Mutations in a nanobody designed against a Brassica protein

The target is a reverse transcriptase zinc-binding domain-containing protein from Brassica, possibly a single domain of it: MCLLCNSTSESRDHLYFDCPFSWGIWSVLASRCDLNPERDWSRVMNQLLGLNHGSPKGHLTILCWQACLYWVWSERNARLHRDVFRSSDALICRIDRQIRDKILSFRETNPTVSSVMMLQWLP

The starting nanobody, numbered sequentially along its chain, is: QVQLVESGGGLVQAGGSLRLSCAASGFTVSKYAMYWYRQAPGKEREWVAAIFKKEDRTEYADSVKGRFTISRDNAKNTVYLQMNSLKPEDTAVYYCYVWRPSSYWGQGTQVTVSA

Predicted complex (target, then binder):
């Protein structure tokens, strides 16, 4: 049983994309990066492979993807092992903070990329 | 300031239809992905439908796919959720949502589907 939505067997595809909890999170983050997110693992991987990873927007999208994977897995494990629950909105908020911190970490080494990413991330 | 106001909820018999509206102010709905969520009693909010700014692509939770349609009217700055073939399990408070990079929720509108 998926610990995030409590409706279907847990699988990688379900945990991250078929599950309305997880996909709700990813869809919000991806839309900030101007990506219309797909609904399954193979299609999302194809979208990510199609990005221009040398561009600030492409790099930002990959950062959001990585953060989403980590925090969805973390929430699943928190529910399983510690009986601790966070809402999808709480996870989006945590990911937003992490993304902003990561963008700012580039400020000394690549200030132009950092600025472009932040403009894309903040309206 | 950003405000989302839902309306159109009510009591309906199973098999019936309702159309929810989300009137937005403080931003332009066409420039953001817009979402509907719902929360049944004793459950967490769950995502229902999304409409994305790029090409107005829509996506739906599996439980509502084929029965619900999200749309927007940019002239009225309003998002809609057309709900057809309603089932008792669709009973919930329905919320409009946008993330800019802060979460903004409407107050919600109650939908009750009787058997």
């Amino acid at each position: 049983m998926c610990l995030l939505c409590n409706s279907t067997s847990e699988s990688r595809d379900h945990l991250y994309f078929d599950c309305p909890f997880s996909w709700g999170i990813w869809s919000v983050l991806a839309s900030r990066c101007d990506l219309n997110p797909e609904r399954d693992w193979s299609r999302v991987m194809n979208q990510l492979l199609g990005l221009n990873h040398g561009s600030p927007k492409g790099h930002l999208t990959i950062l959001c993807w990585q953060a989403c994977l980590y925090w969805v897995w973390s929430e699943r494990n928190a529910r399983l092992h510690r009986d601790v629950f966070r809402s999808s909105d709480a996870l989006i908020c945590r990911i937003d903070r992490q993304i902003r911190d990561k963008i700012l970490s580039f400020r000394e080494t690549n200030p132009t990329v950092s600025s472009v990413m932040m403009l894309q991330w903040l309206p | 300031q950003v405000q989302l106001v839902e309306s159109g909820g009510g009591l309906v018999q199973a098999g019936g239809s309702l159309r929810l509206s989300c009137a937005a102010s403080g931003f332009t709905v066409s420039k953001y992905a817009m979402y509907w969520y719902r929360q049944a009693p004793g459950k967490e909010r769950e995502w229902v439908a999304a409409i994305f700014k790029k090409e107005d692509r829509t996506e739906y939770a599996d439980s509502v796919k084929g029965r619900f349609t999200i749309s927007r009217d940019n002239a009225k700055n309003t998002v809609y959720l057309q709900m057809n073939s309603l089932k008792p399990e669709d009973t919930a408070v329905y919320y409009c949502y946008v993330w800019r990079p802060s979460s903004y929720w409407g107050q919600g509108t109650q939908v009750t589907v009787s058997a």

All structures and binding effects described here are computed predictions, not experimental measurements.

The first variant puts proline in place of Arg57, a CDR2 residue that forms a salt bridge with target Glu38 and hydrogen bonds to the backbone of target Asn36 and Pro37. Predicted affinity falls sharply, and the starting design remains the baseline. No reliable pose emerges, but proline can supply neither the charge nor the hydrogen-bond donors of arginine.

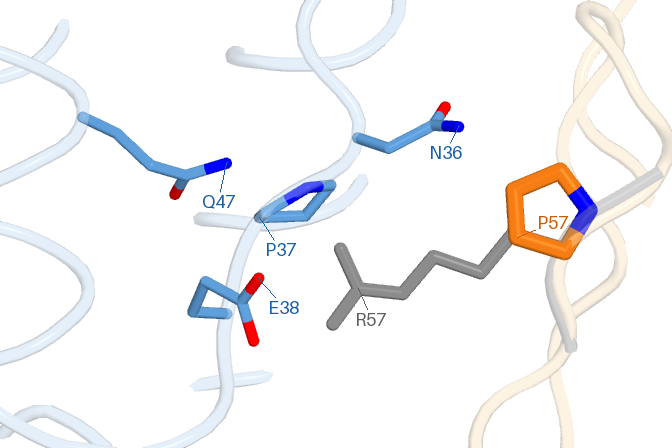
Proline (orange) in place of Arg57 (gray), overlaid on the baseline pose near target Asn36, Pro37 and Glu38 (blue). In every panel, a dashed line is a polar contact in that particular model; only those that persist from model to model count as bonds in the text.

Next comes glycine in place of Arg100, a CDR3 residue with no consistent target contact. The result is a large predicted loss, with the binding mode left uncertain. The contacts do not explain this, although glycine may make the loop too flexible.

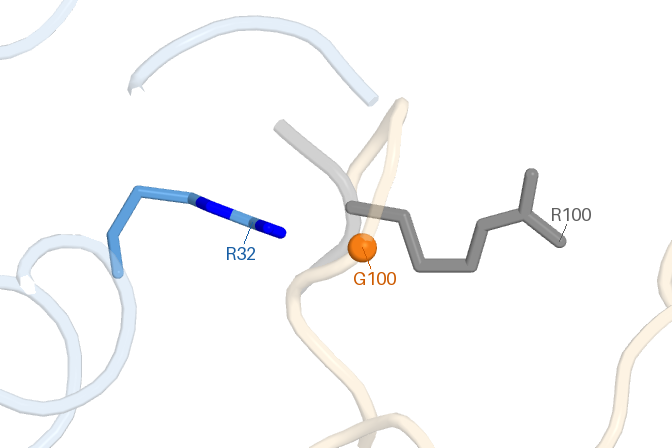
Glycine in place of Arg100, overlaid on the baseline pose near target Arg32.

Also in CDR3, arginine is tried in place of Ser103, which hydrogen bonds to target Asp89. This mutation is expected to hurt. The nanobody cannot be placed with confidence; despite its complementary charge, arginine may be too long for the site.

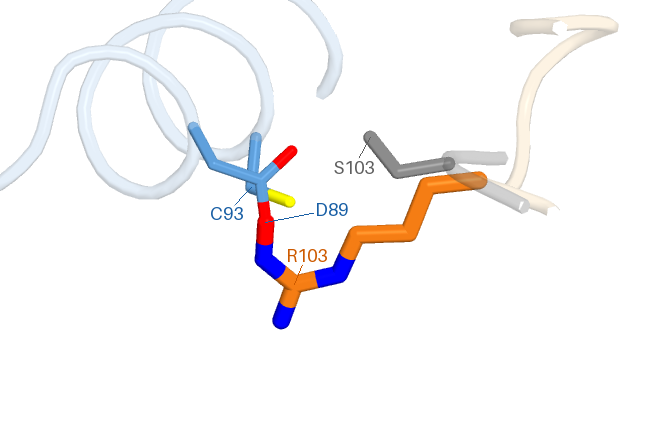
Arginine in place of Ser103, with target Asp89 and Cys93.

A double variant has methionine in place of Tyr32 and tyrosine in place of Phe52. In CDR1, Tyr32 only grazes target Arg32 and Pro123, while Phe52 in CDR2 rests against target Trp23, Ser27, Ser31 and Pro37. The pair is predicted to diminish binding. The pose is uncertain, and the two effects cannot be separated.

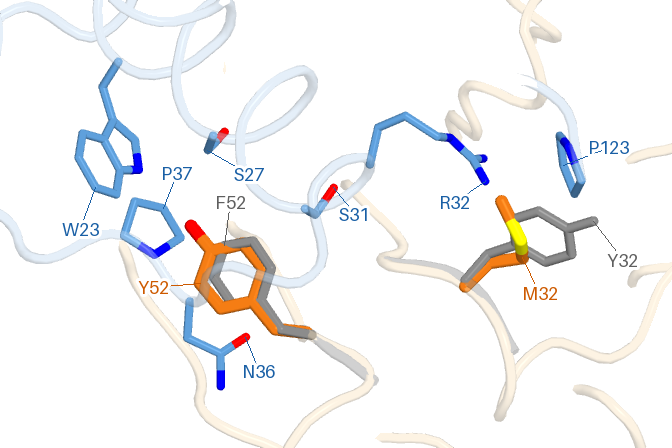
Methionine in place of Tyr32 and tyrosine in place of Phe52, with target Trp23, Ser31, Arg32 and Pro37.

Glutamine is then tested in place of Tyr35. This CDR1 tyrosine lies against target Ser27 and Val28, hydrogen bonding to their backbone and to target Ser31. The mutation is predicted to destabilize the complex greatly. No dependable pose results; glutamine can hydrogen bond, but probably cannot replace the ring's packing on the helix.

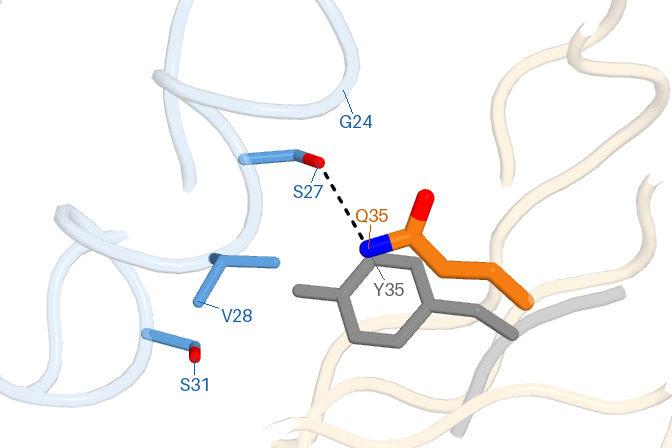
Glutamine in place of Tyr35, with target Ser27, Val28 and Ser31.

Another variant carries leucine in place of Arg57, the partner of the target loop from Asn36 to Glu38. Predicted affinity drops steeply, and the orientation is unresolved. Since leucine lacks proline's backbone constraint, the two results together suggest that the charged, hydrogen-bonding side chain is what matters.

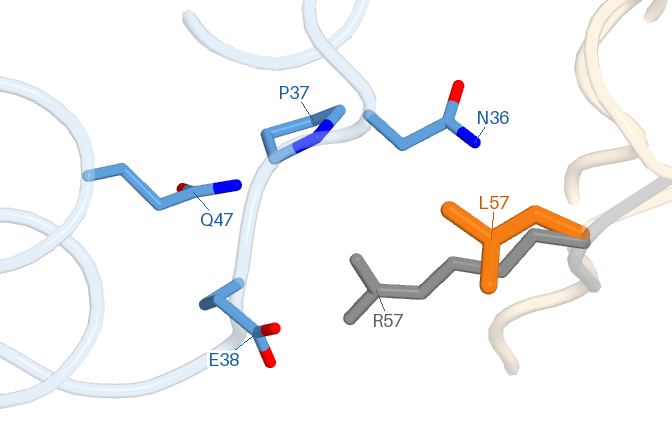
Leucine in place of Arg57, overlaid on the baseline pose near target Asn36, Pro37 and Glu38.

Two CDR1 mutations follow: tyrosine in place of Ala33, which only brushes target Ser31, and histidine in place of Tyr35, which covers target Ser27 and Val28. Together they bring a large predicted loss. With no trustworthy pose, crowding at position 33 and poorer packing at position 35 both remain possible causes.

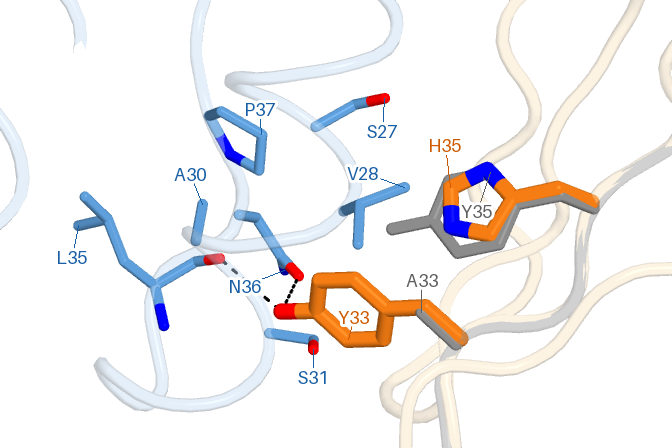
Tyrosine in place of Ala33 and histidine in place of Tyr35, with target Ser27, Val28 and Ser31.

Isoleucine in place of Phe52 alters the side chain that spans target Trp23, Ser27, Ser31 and Pro37. It is expected to hurt considerably, and the model settles on no clear pose. Hydrophobicity alone appears insufficient, perhaps because a branched chain cannot cover this surface as a flat ring does.

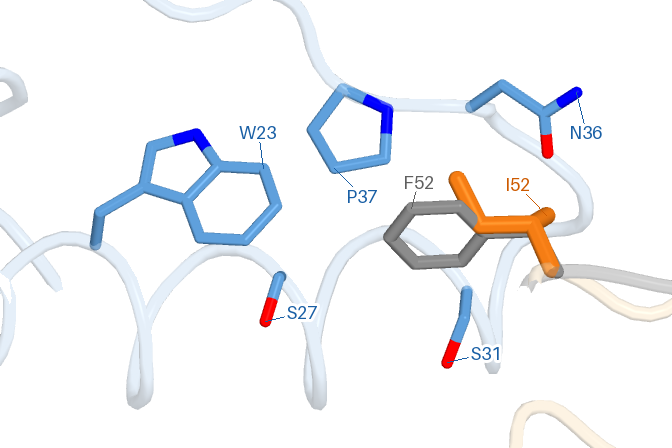
Isoleucine in place of Phe52, overlaid on the baseline pose near target Trp23, Ser27, Ser31 and Pro37.

The next variant combines tyrosine in place of Glu59 with phenylalanine in place of Tyr97. Glu59, in CDR2, leans on target Trp23 and Arg39; Tyr97, in CDR3, has only marginal contact with target Val28, Asp89 and Ile92. Predicted affinity rises sharply, and this variant becomes the baseline. Tyr59 keeps the glutamate's contacts, adds packing on target Pro37 and hydrogen bonds to its backbone. Phe97 remains peripheral, while nanobody Tyr35 gains a hydrogen bond to target Ser27. Tyr59 offers the more visible explanation, but neither mutation is tested alone.

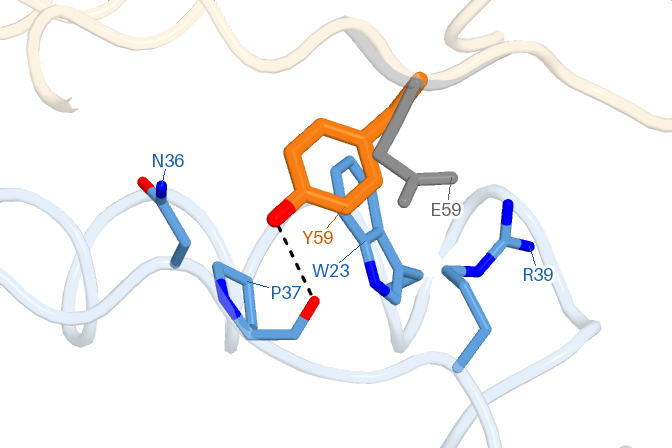
Tyrosine in place of Glu59, with target Trp23, Pro37 and Arg39.

On this baseline, phenylalanine is tried in place of Trp99, a CDR3 residue nestled against target Val28, Arg32, Ile92, Asp96 and Trp121. A large predicted loss follows. The pose is unreliable, but the smaller ring may fill this site poorly with the loop in its present form.

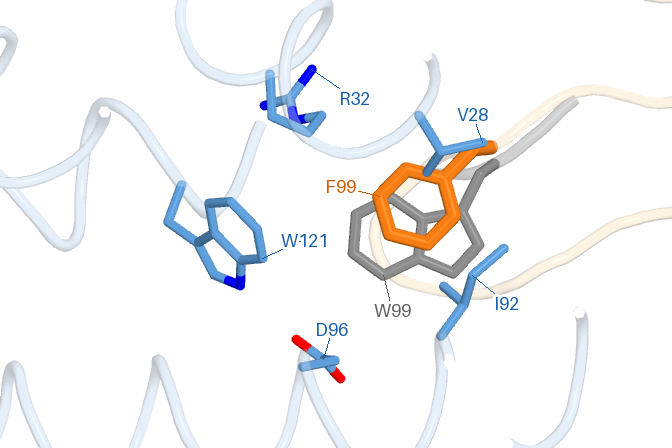
Phenylalanine in place of Trp99, overlaid on the baseline pose near target Val28, Arg32, Ile92, Asp96 and Trp121.

Further along CDR3, phenylalanine goes in place of Pro101, which contacts target Leu122 and Pro123. The mutation is predicted to boost binding and joins the baseline. Phe101 touches only target Leu122, and nanobody Tyr32 and Tyr35 give up some contacts. However, nanobody Phe97 and Ser103 now press on target Asp89, and Trp99 reaches target Cys93. Removing the rigid proline may let CDR3 settle closer to that helix.

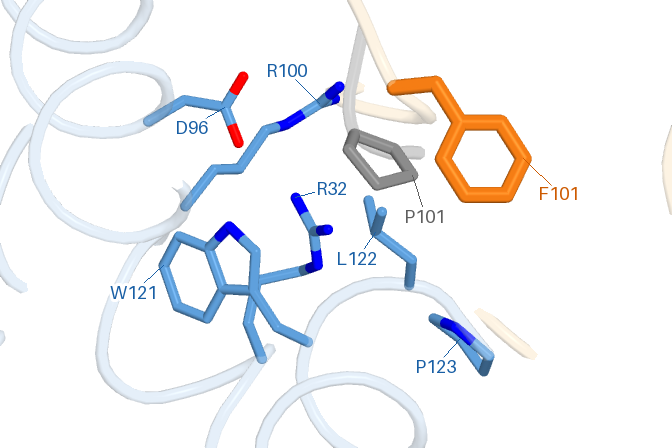
Phenylalanine in place of Pro101, with target Trp121, Leu122 and Pro123.

Asparagine in place of Phe52 is then paired with glutamate in place of Trp99. Phe52 now lies on target Ser27, Ser31, Asn36 and Pro37, and Trp99 on target Val28, Arg32, Ile92, Cys93 and Asp96. The combination is predicted to destabilize the complex severely, and no convincing pose is found. Both sites lose aromatic packing, and glutamate may be repelled by target Asp96, though the individual contributions are unknown.

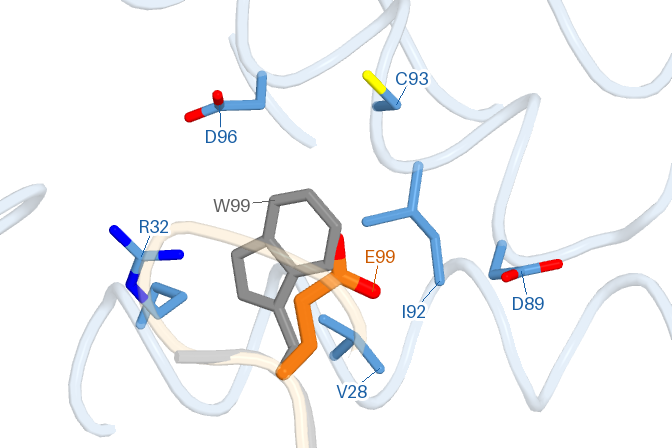
Glutamate in place of Trp99, overlaid on the baseline pose near target Val28, Arg32, Ile92 and Asp96.

Within CDR2, valine in place of Phe52 accompanies tryptophan in place of Tyr59. Both original rings contact target Pro37, and Tyr59 also touches target Trp23 and hydrogen bonds to the Pro37 backbone. Predicted affinity falls a long way, and the binding mode is unclear. Valine may share isoleucine's shortcoming, so this says little about tryptophan itself.

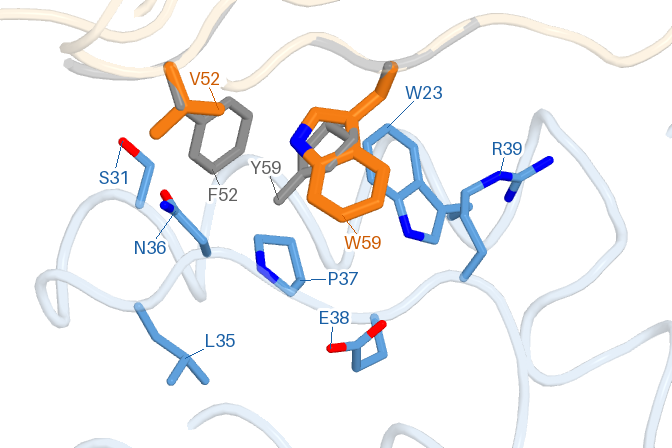
Valine in place of Phe52 and tryptophan in place of Tyr59, overlaid on the baseline pose near target Trp23, Ser31 and Pro37.

Glutamine in place of Tyr35 is tested on the current baseline, where the tyrosine covers target Val28 and hydrogen bonds to its backbone and to target Ser27. It is expected to hurt, though less than before. Gln35 keeps the Ser27 bond but loses Val28, again suggesting a need for tyrosine's size and reach. Elsewhere, some CDR3 contacts shift, and nanobody Arg57 loses its salt bridge to target Glu38.

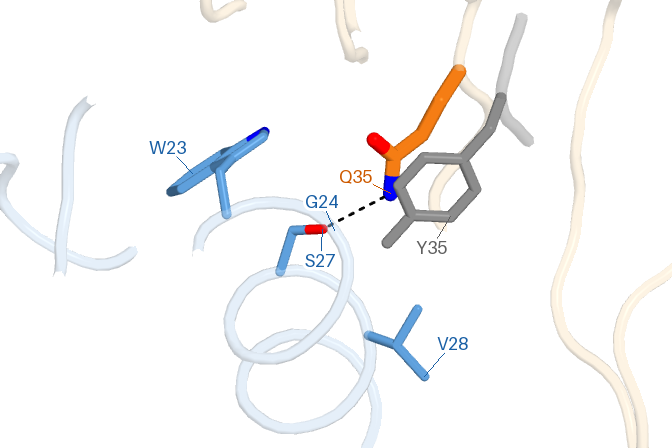
Glutamine in place of Tyr35, with target Ser27 and Val28.

Methionine is next put in place of Phe97, which sits against target Asp89. The predicted loss is large. Met97 merely skims target Val28, while nanobody Trp99 withdraws from target Cys93 and Ser103 no longer packs against target Asp89. Nanobody Asp62 also approaches the like-charged target Asp18. A rigid ring at position 97 may help position CDR3.

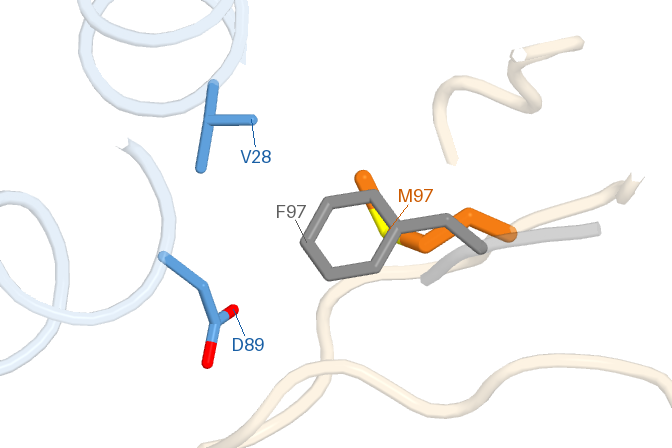
Methionine in place of Phe97, with target Val28 and Asp89.

Phenylalanine in place of Trp99 is also tested on this baseline, in which the tryptophan meets target Val28, Arg32, Ile92, Cys93 and Asp96. This time it is predicted to stabilize the complex, and it is kept. Phe99 retains all these partners, the backbone of nanobody Arg100 hydrogen bonds to target Arg32, and nanobody Tyr32 regains target Pro123. Nanobody Phe101 leaves target Leu122, and Ser103 loses its hydrogen bond to target Asp89. The earlier Phe99 variant differs only in having Pro101, so replacing that proline probably lets the loop accommodate the smaller ring.

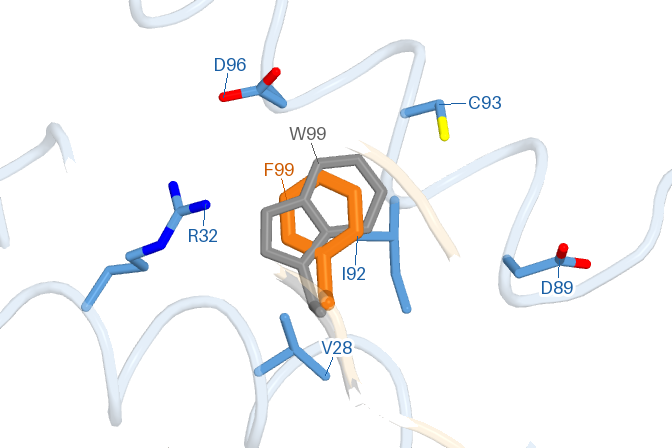
Phenylalanine in place of Trp99, with target Val28, Arg32, Ile92, Cys93 and Asp96.

The best design carries Tyr59, Phe97, Phe99 and Phe101, with a confidently modelled interface and a large predicted gain over the start. Its sequence is: QVQLVESGGGLVQAGGSLRLSCAASGFTVSKYAMYWYRQAPGKEREWVAAIFKKEDRTYYADSVKGRFTISRDNAKNTVYLQMNSLKPEDTAVYYCFVFRFSSYWGQGTQVTVSA

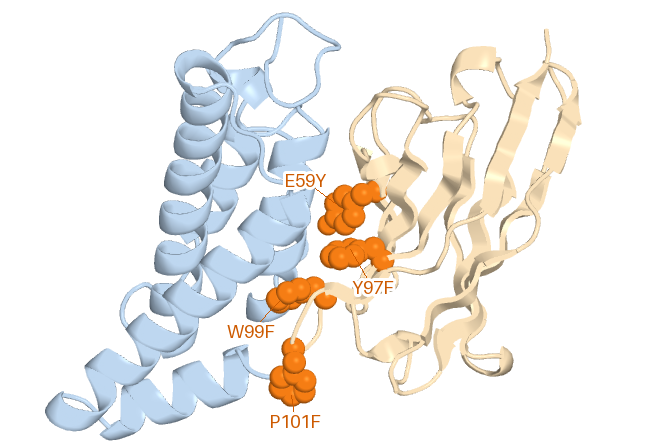
The final complex, with the target pale blue, the nanobody pale orange and the mutated side chains as orange spheres.

The predictions favor a binder that lays aromatic rings over the target's helices and pairs polar groups with its loop from Asn36 to Arg39. On the nanobody, this means Tyr35 against target Ser27 and Val28, Phe52 between target Ser31 and Pro37, and Arg57 opposite target Glu38. Tyr59, beside target Trp23 and Pro37, is favored in combination with Phe97, beside target Asp89. Phe99 suits the site around target Val28 and Ile92 when accompanied by Phe101, whereas tryptophan is preferred with Pro101. Framework residues Glu44, Trp47 and Trp105, all unvaried, contact target Arg79, Trp23 and Asp89, respectively.

The predictions argue against giving up the rings at nanobody positions 35, 52 and 97 or the arginine at 57, and against glycine at 100 or arginine at 103. Even a position with little direct contact can matter, and a CDR3 mutation may need retesting once its neighbors change.